Scientist: What surface of the target does the binder cover?

Colleague: A mostly helical face of an acyl carrier protein from Micromonospora, with exposed hydrophobic side chains and an acidic rim. All structures and binding effects here are computed predictions, not measurements.

Scientist: The target sequence is: MTAATPPVVRPLENVVPTDVQLTETIRSAWLDVLELADCADTDNFFDLGGNSLSAVLLVAQLEERLQVEVPLDAIFFEGTLAAVTAACTSELQNR

The starting binder, a nanobody, is: QVQLQESGGGLVQAGGSLRLSCAASGRTSSILIMGWFRQAPGTEREFVAAITVRVGNTYYADSVKGRFTISIDKAKNTVYLQMNSLKPEDTAVYYCAALVRGPTGKYEDYWGQGTQVTVSS

Computed backbone of the complex, before any changes:
Amino acid sequence: MTAATPPVVRPLENVVPTDVQLTETIRSAWLDVLELADCADTDNFFDLGGNSLSAVLLVAQLEERLQVEVPLDAIFFEGTLAAVTAACTSELQNR
Amino acid sequence: QVQLQESGGGLVQAGGSLRLSCAASGRTSSILIMGWFRQAPGTEREFVAAITVRVGNTYYADSVKGRFTISIDKAKNTVYLQMNSLKPEDTAVYYCAALVRGPTGKYEDYWGQGTQVTVSS
Repeated sequence: MTAATPPVVRPLENVVPTDVQLTETIRSAWLDVLELADCADTDNFFDLGGNSLSAVLLVAQLEERLQVEVPLDAIFFEGTLAAVTAACTSELQNR
Repeated sequence: QVQLQESGGGLVQAGGSLRLSCAASGRTSSILIMGWFRQAPGTEREFVAAITVRVGNTYYADSVKGRFTISIDKAKNTVYLQMNSLKPEDTAVYYCAALVRGPTGKYEDYWGQGTQVTVSS
């Protein structure tokens, strides 16, 4: 009677960061650098009190934690947590 | 408190080189990042280069990549900016900056007074 649901393919949880683990790592660094308790994905780093030095600090923390190069342009041009997350995801996929 | 003193600015012809220095004094053990910014008349201050003090990772604006090199002498608490292949558009006042983690865990910025770099065509 019921059609079978397609199997759900789960990503490997312990080898490569999942979208959740990646997002939490990036968000944690973002909030620490900005000295904030919370933010929205669409908030702009510089509107939240960031500056170019703290942007460098954020990139350096993310590169250490994620082991990828993080482009400064994601912060300087777009400036949102969503944009930084997308840039990091793209760099991880291209390794 | 951290104090920053720039030196090494001057007049140079296009294609030439200059080396800027920034000596840090005061609570220098709390400095996390040192960097260089520049401002030409009628423009906003723009990022040029930065270095992480503990590890030595370097970061550059696209406009200076391949021409400028930032380095640090930790023993002297001094950061350098080697500027090669200079162009007239590099003409600006160059400011040294430091990001410091204060005793309460808050981040604080410190700035030098600036040094003029003029590149003639």

Numbering runs sequentially along each chain, without an antibody scheme. Each round alters the baseline, the best binder so far. Substituted residues are always the binder's, and the partners we name for them are the target's.

Round one changes Leu99 to Met and Tyr107 to Asp, both in CDR3. Leu99 rests on the target's Leu53 and Leu57. Tyr107 lies against Val33, Glu35 and Leu57, hydrogen-bonds to Asp32 and makes a backbone hydrogen bond with Glu35. Beneficial, detrimental or neutral?

Colleague: Strongly detrimental, by prediction, with no reliable pose. Aspartate probably suffers beside the target's acids, though methionine may contribute.

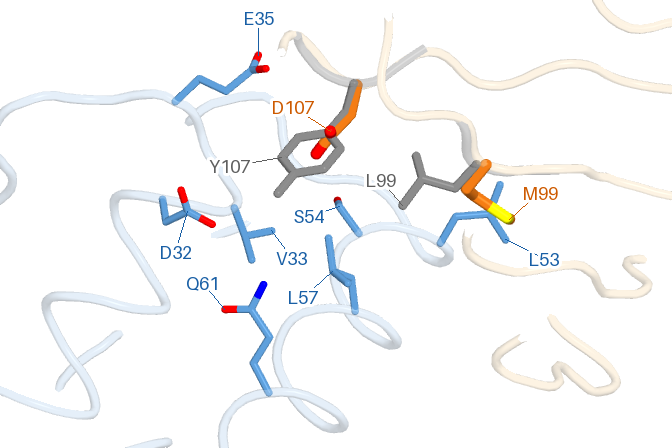
Tyr107 to Asp and Leu99 to Met overlaid on the earlier pose near Asp32, Glu35 and Leu57, with old side chains gray, new ones orange and target residues blue. In every panel, a dashed line is a polar contact in that particular model; the description keeps to bonds found in a majority of the models.

Scientist: Round two takes Ala97 to Gly, Ala98 to Arg and Asp109 to Ile in CDR3. Ala97 contacts the target's Leu53, Ala98 grazes it, and Asp109 hydrogen-bonds to Asn51. Is binding strength sacrificed?

Colleague: Yes, predicted strength falls sharply, and the placement becomes uncertain. Glycine removes a packing methyl, and isoleucine's side chain cannot hydrogen-bond. Either could matter, as could arginine's bulk.

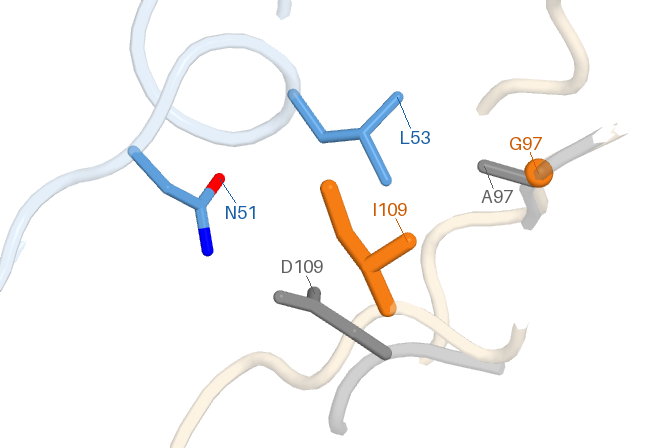
Asp109 to Ile and Ala97 to Gly, overlaid on the earlier pose by Asn51 and Leu53.

Scientist: Round three has Ala50 to Ile, Tyr59 to Lys and Leu99 to Phe. In CDR2, Ala50 touches the target's Val56, while Tyr59 covers Val56, Val59 and Ala60 and hydrogen-bonds to Glu63. Leu99 meets Leu53 and Leu57. Would these strengthen the grip?

Colleague: No, the modelled grip is much weaker, with no dependable arrangement. Losing tyrosine's broad ring while enlarging the other side chains may spoil the fit.

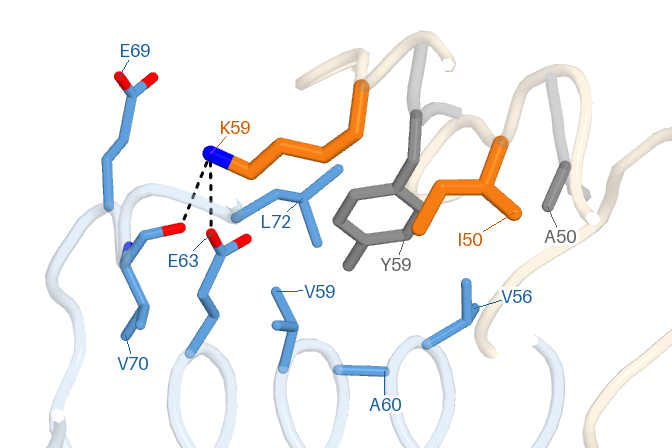
Tyr59 to Lys and Ala50 to Ile near Val56, Ala60 and Glu63.

Scientist: Round four pairs Tyr59 to Leu with Asp109 to Leu, replacing the hydrogen-bond partners of the target's Glu63 and Asn51. Which label fits?

Colleague: Detrimental, with a large predicted loss and an unresolved pose. Leucine can pack, but presumably cannot make up for either polar link.

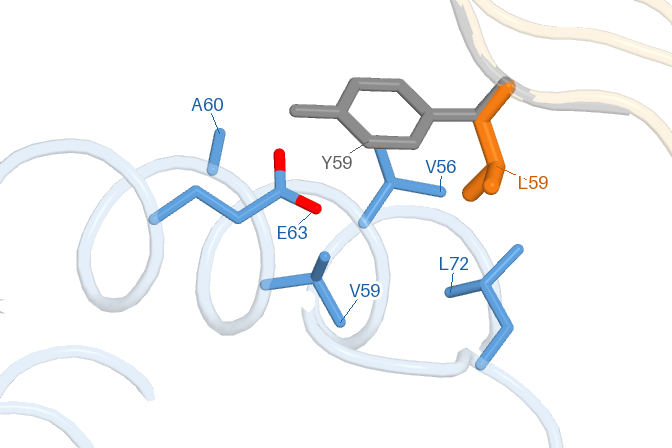
Tyr59 to Leu, superimposed on the earlier pose beside Val56, Val59 and Glu63.

Scientist: Round five combines Thr52 to Ser with Tyr107 to Asp. Thr52, in CDR2, just brushes the target's Ala60, while Tyr107 spans Val33, Glu35 and Leu57. Does that cost strength?

Colleague: Yes, a great deal in the prediction, and no clear pose emerges. The serine change is mild, so I suspect the acid replacing the ring.

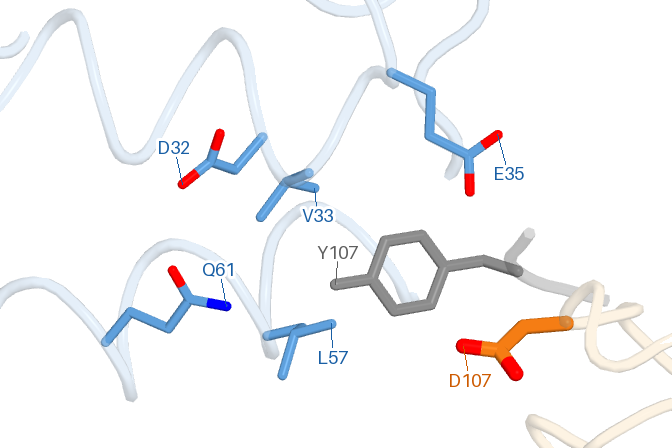
Tyr107 to Asp beside Asp32, Val33, Glu35 and Leu57.

Scientist: Round six makes Thr52 to Val, Tyr59 to Gly and Tyr107 to Pro. The threonine skims the target's Ala60, and the tyrosines cover the Val56 and Val33 patches. A firmer hold?

Colleague: No, a far weaker one is expected, without a trustworthy pose. Removing both rings probably strips away much of the packing, and proline also constrains the backbone.

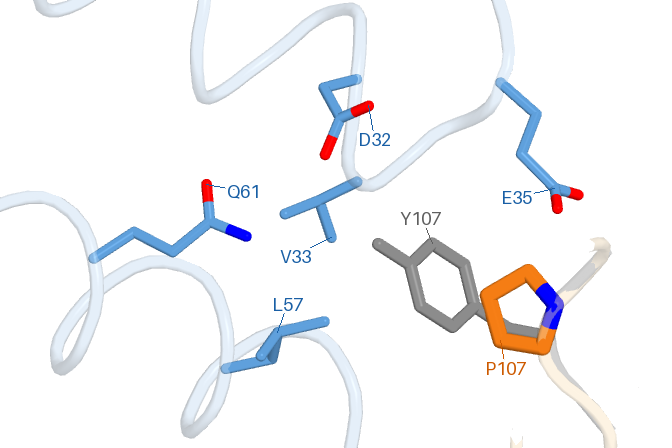
Tyr107 to Pro, laid onto the earlier pose near Val33, Glu35 and Leu57.

Scientist: Round seven brings Arg54 to Met and Tyr107 to Thr. Arg54, in CDR2, forms a salt bridge with the target's Glu64, and Tyr107 reaches Asp32, Val33, Glu35 and Leu57. How would you label it?

Colleague: Detrimental in the model, though less drastically. Met54 finds no lasting partner, Thr107 retains only the backbone bond to Glu35, and Leu99 picks up Ser54. Threonine seems too short to replace the ring's packing, though the lost salt bridge may also count.

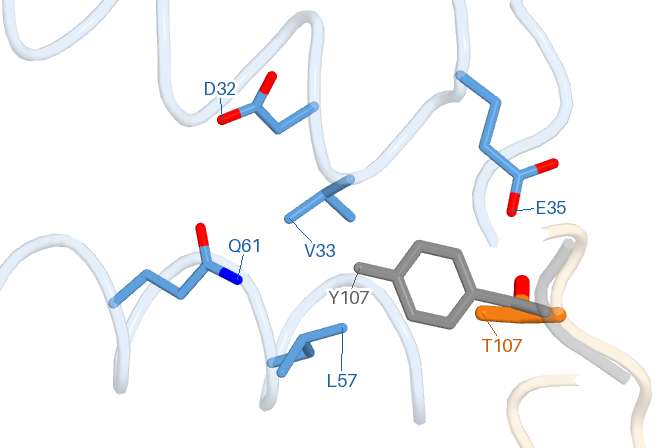
Tyr107 to Thr facing Asp32, Val33, Glu35 and Leu57.

Scientist: Round eight joins Ala97 to Gly, where alanine touches the target's Leu53, with Tyr107 to Ile, where tyrosine lies on Val33 and Leu57. Is strength given up?

Colleague: Yes, the computed loss is large and the docking unreliable. Isoleucine is hydrophobic but lacks tyrosine's reach and hydroxyl, and glycine may loosen the loop.

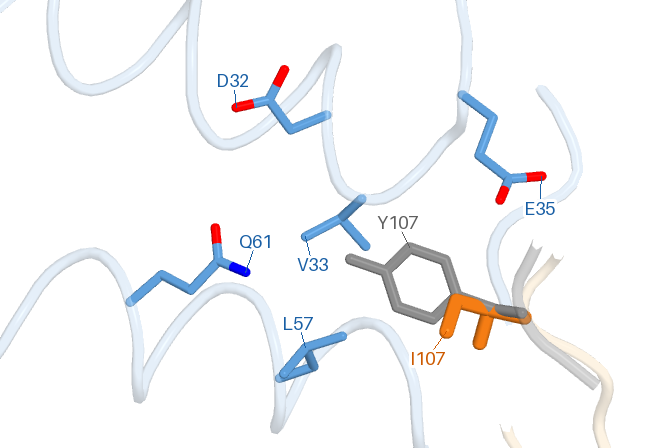
Tyr107 to Ile near Val33, Glu35 and Leu57.

Scientist: Round nine uses Tyr59 to Trp and Asp109 to Ser. The originals bond to the target's Glu63 and Asn51, respectively. Does the grip tighten?

Colleague: No, it is predicted to weaken greatly, leaving the pose in doubt. Both replacements can hydrogen-bond, but perhaps not with the required geometry.

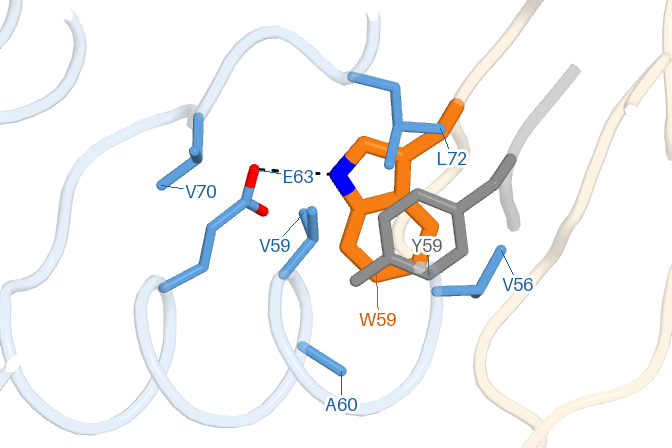
Tyr59 to Trp beside Val56, Val59, Glu63 and Leu72.

Scientist: Round ten is Ala97 to Val with Gly105 to His, in CDR3. Ala97 sits against the target's Leu53, and Gly105 scarcely meets Glu35. Beneficial, detrimental or neutral?

Colleague: Detrimental, a plain predicted loss. Val97 still contacts Leu53 and His105 only grazes Glu35, but the binder's Asp109 loses its bond to Asn51. Added bulk may nudge the loop out of position.

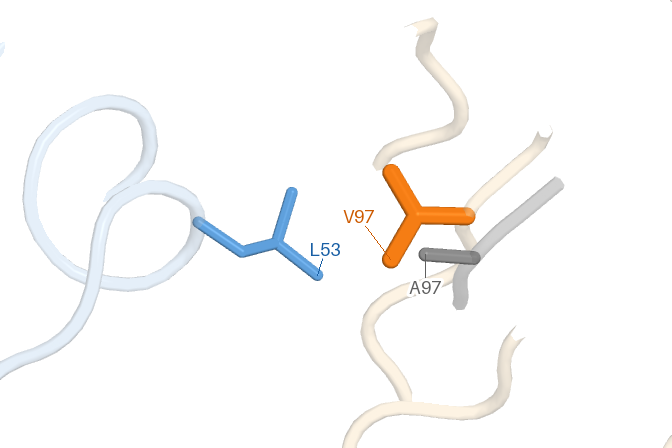
Ala97 to Val next to Leu53.

Scientist: Round eleven changes Ile33 to Gln, Arg101 to Tyr and Tyr107 to Ile. Ile33, in CDR1, rests on the target's Val56 and Leu57. Arg101, in CDR3, brushes Asp32, to which Tyr107 bonds. Is strength sacrificed?

Colleague: Yes, heavily, according to the model, which cannot place the binder reliably. Polar glutamine probably suits the hydrophobic patch poorly, and both partners of Asp32 change too.

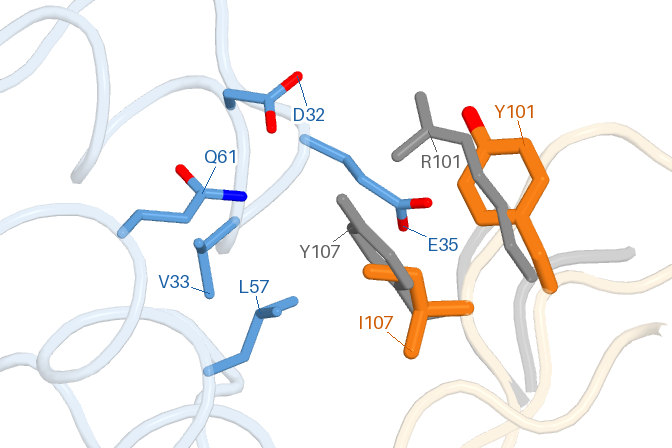
Tyr107 to Ile and Arg101 to Tyr, overlaid on the earlier pose around Asp32 and Glu35.

Scientist: Round twelve has Ile33 to Met, Gly105 to Tyr and Tyr107 to His. Ile33 meets the target's Val56 and Leu57, Gly105 skims Glu35, and Tyr107 lies against it. Would binding strengthen?

Colleague: No, predicted binding is much weaker, with no settled pose. Histidine's smaller, more polar ring may cover less surface, but the three effects are inseparable.

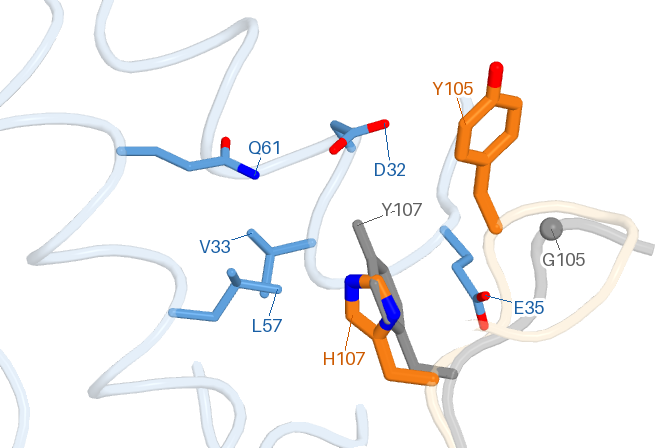
Tyr107 to His and Gly105 to Tyr, superimposed on the earlier pose near Val33 and Glu35.

Scientist: Round thirteen makes Ile33 to Met, Lys106 to Asn and Tyr107 to Met. Ile33 touches the target's Val56 and Leu57, while CDR3 neighbors Lys106 and Tyr107 both contact Glu35. Your label?

Colleague: Severely detrimental in the prediction, and the orientation is uncertain. Flexible methionines may fit less snugly, while asparagine removes a positive charge beside an acid.

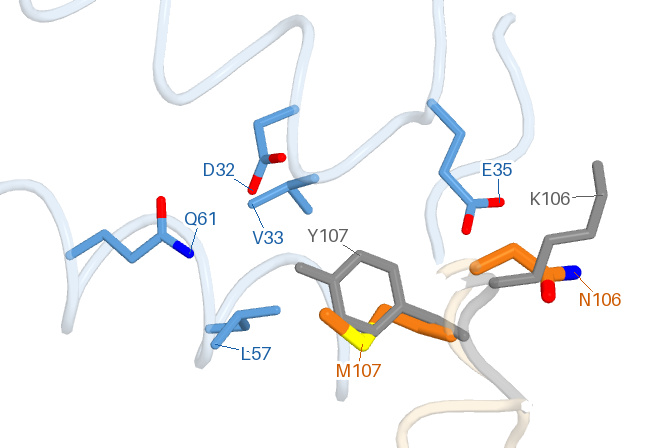
Tyr107 to Met and Lys106 to Asn, laid onto the earlier pose by Glu35 and Leu57.

Scientist: Round fourteen pairs Tyr107 to Thr with Asp109 to Thr, replacing side chains bonded to the target's Asp32 and Asn51. Does strength suffer?

Colleague: Yes, the expected drop is steep, with no credible pose. Thr107 still allows a pose in round seven, which hints that Asp109 matters, although Arg54 also differs between those variants.

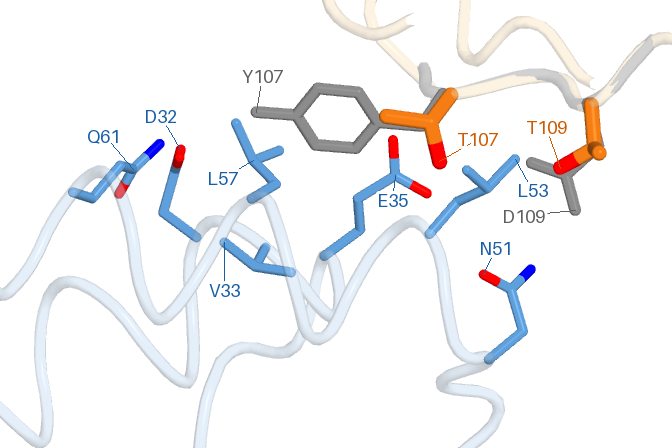
Tyr107 to Thr and Asp109 to Thr, overlaid on the earlier pose near Asp32, Glu35 and Asn51.

Scientist: Round fifteen combines Thr52 to Ala, Leu99 to Phe and Tyr107 to Asp. Thr52 grazes the target's Ala60, and the other two share Leu57. A stronger grip?

Colleague: No, a much weaker one is computed, and the placement is doubtful. Aspartate near the acidic rim is again suspect, so this says little about phenylalanine.

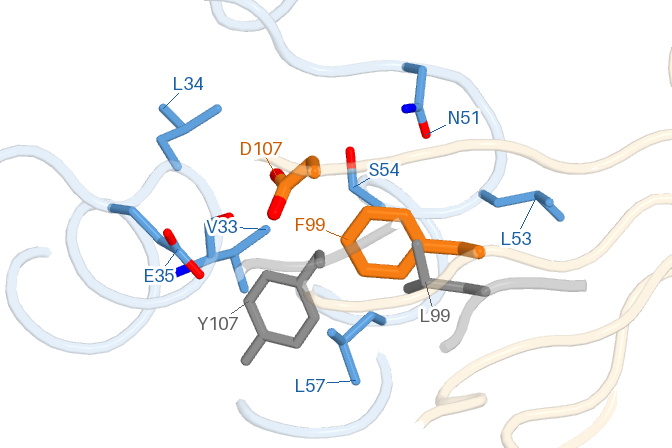
Tyr107 to Asp and Leu99 to Phe near Glu35, Leu53 and Leu57.

Scientist: Round sixteen takes Arg101 to Lys, Gly105 to Leu and Asp109 to Leu. The first two lightly touch the target's Asp32 and Glu35, respectively, and Asp109 bonds to Asn51. Which label applies?

Colleague: Detrimental, by a wide predicted margin, with no convincing pose. Losing the Asn51 bond or glycine's flexibility could explain it.

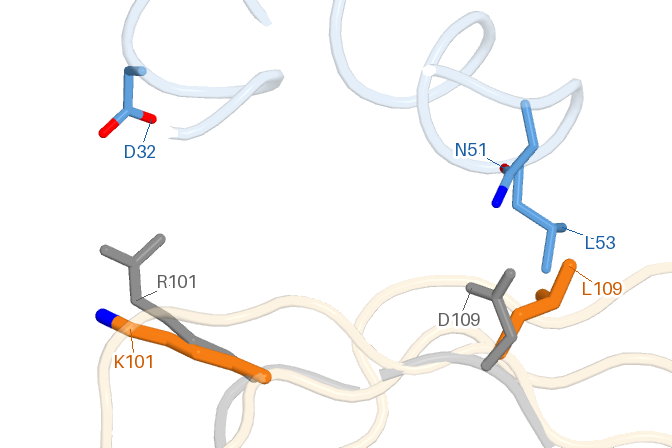
Asp109 to Leu and Arg101 to Lys, superimposed on the earlier pose near Asn51 and Asp32.

Scientist: Round seventeen introduces Val55 to Gly, Leu99 to His and Thr104 to Ser. Val55 in CDR2 and Thr104 in CDR3 have no persistent contacts, while Leu99 rests on the target's Leu53 and Leu57. Is strength sacrificed?

Colleague: No, predicted strength improves, and all three substitutions enter the baseline. His99 keeps both leucines and adds Ser54, and the binder's Asp109 now also touches Leu53. A polar ring plausibly suits that mixed surface. Gly55 and Ser104 make no stable contacts but could influence loop shape, so histidine cannot take sole credit.

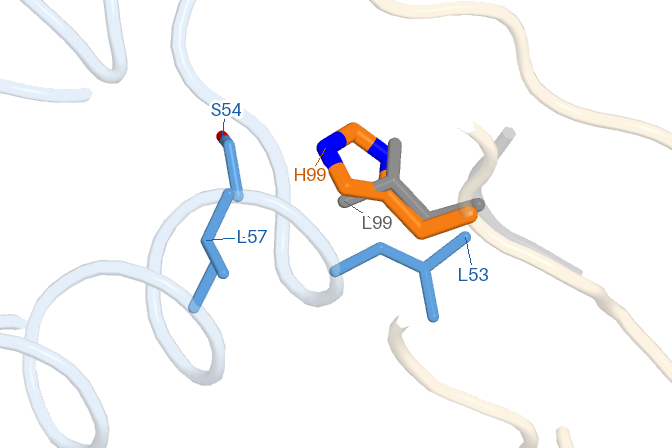
Leu99 to His against Leu53, Ser54 and Leu57.

Scientist: Round eighteen tries Ile33 to Val and Arg101 to Lys. Ile33 contacts the target's Val56 and Leu57, and in this baseline Arg101 forms a salt bridge with Asp32. Would the hold strengthen?

Colleague: No, the modelled hold weakens greatly, so the baseline stays. Val33 keeps its partners, but the binder shifts and Lys101 pairs with Glu64 instead. The binder's Leu32 gains Glu64, and its Arg54 reaches Glu63 and the Gln67 backbone. Meanwhile its Phe37, Phe47 and Tyr59 lose the target's Ser52, Val56 and Val59, respectively. The new rim contacts apparently cannot repay that central packing.

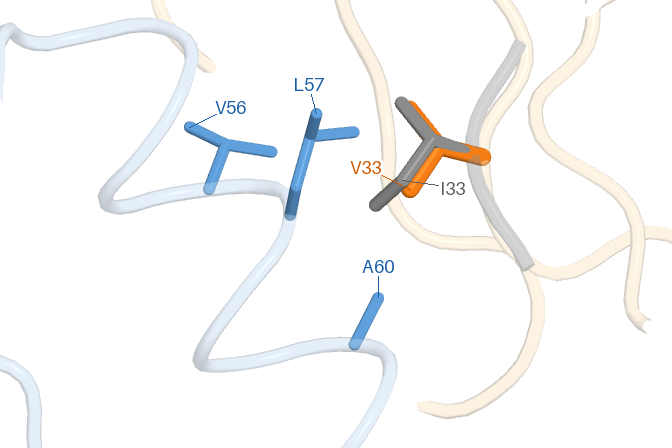
Ile33 to Val near Val56, Leu57 and Ala60, with the old binder laid onto the new pose.

Scientist: Round nineteen changes Arg54 to Glu and Pro103 to Ile. Arg54 has its salt bridge to the target's Glu64, and Pro103, in CDR3, has no regular partner. Beneficial, detrimental or neutral?

Colleague: Beneficial, a plain predicted gain, and both substitutions join the baseline. The salt bridge disappears and neither new residue holds a contact, so the contacts do not explain the improvement.

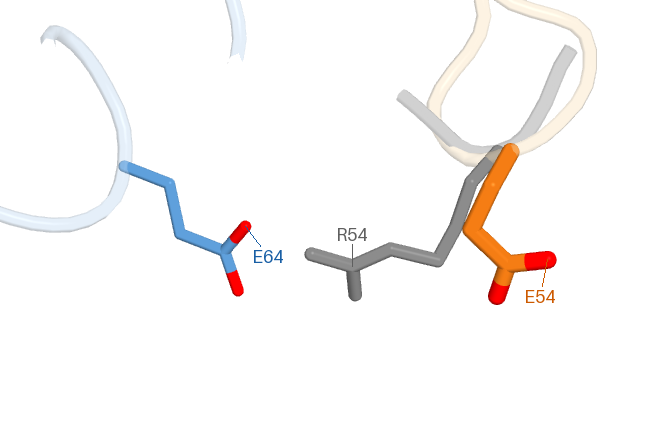
Arg54 to Glu, shown with Glu64.

Scientist: Which design is best overall?

Colleague: That one, carrying Arg54 to Glu, Val55 to Gly, Leu99 to His, Pro103 to Ile and Thr104 to Ser. It is predicted to bind far better than the start, with a confidently modelled interface.

Its sequence is: QVQLQESGGGLVQAGGSLRLSCAASGRTSSILIMGWFRQAPGTEREFVAAITVEGGNTYYADSVKGRFTISIDKAKNTVYLQMNSLKPEDTAVYYCAAHVRGISGKYEDYWGQGTQVTVSS

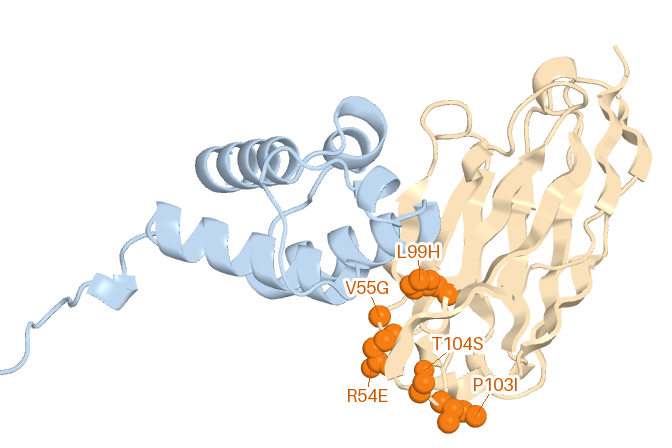
The whole final complex, with the target pale blue, the binder pale orange and side chains differing from the start as orange spheres.

Scientist: So what does this target want from a binder?

Colleague: The predictions favor close hydrophobic cover of its Leu53, Val56 and Leu57. The binder supplies that with Ile33, small alanines at 50 and 97, and framework residues Phe37 and Phe47, the latter also reaching the target's Leu72 and Phe76. At binder position 99, they favor histidine spanning Leu53, Ser54 and Leu57.

Around that center, they favor the binder's Tyr59 for packing and bonding to Glu63, Tyr107 for covering Val33, Glu35 and Leu57, and Asp109 for bonding to Asn51. Every variant replacing one of those three fares worse, though always alongside other substitutions. The predictions argue against giving up those rings, putting an acid at 107, or trading central packing for rim contacts. The salt bridge to the target's Glu64 appears dispensable.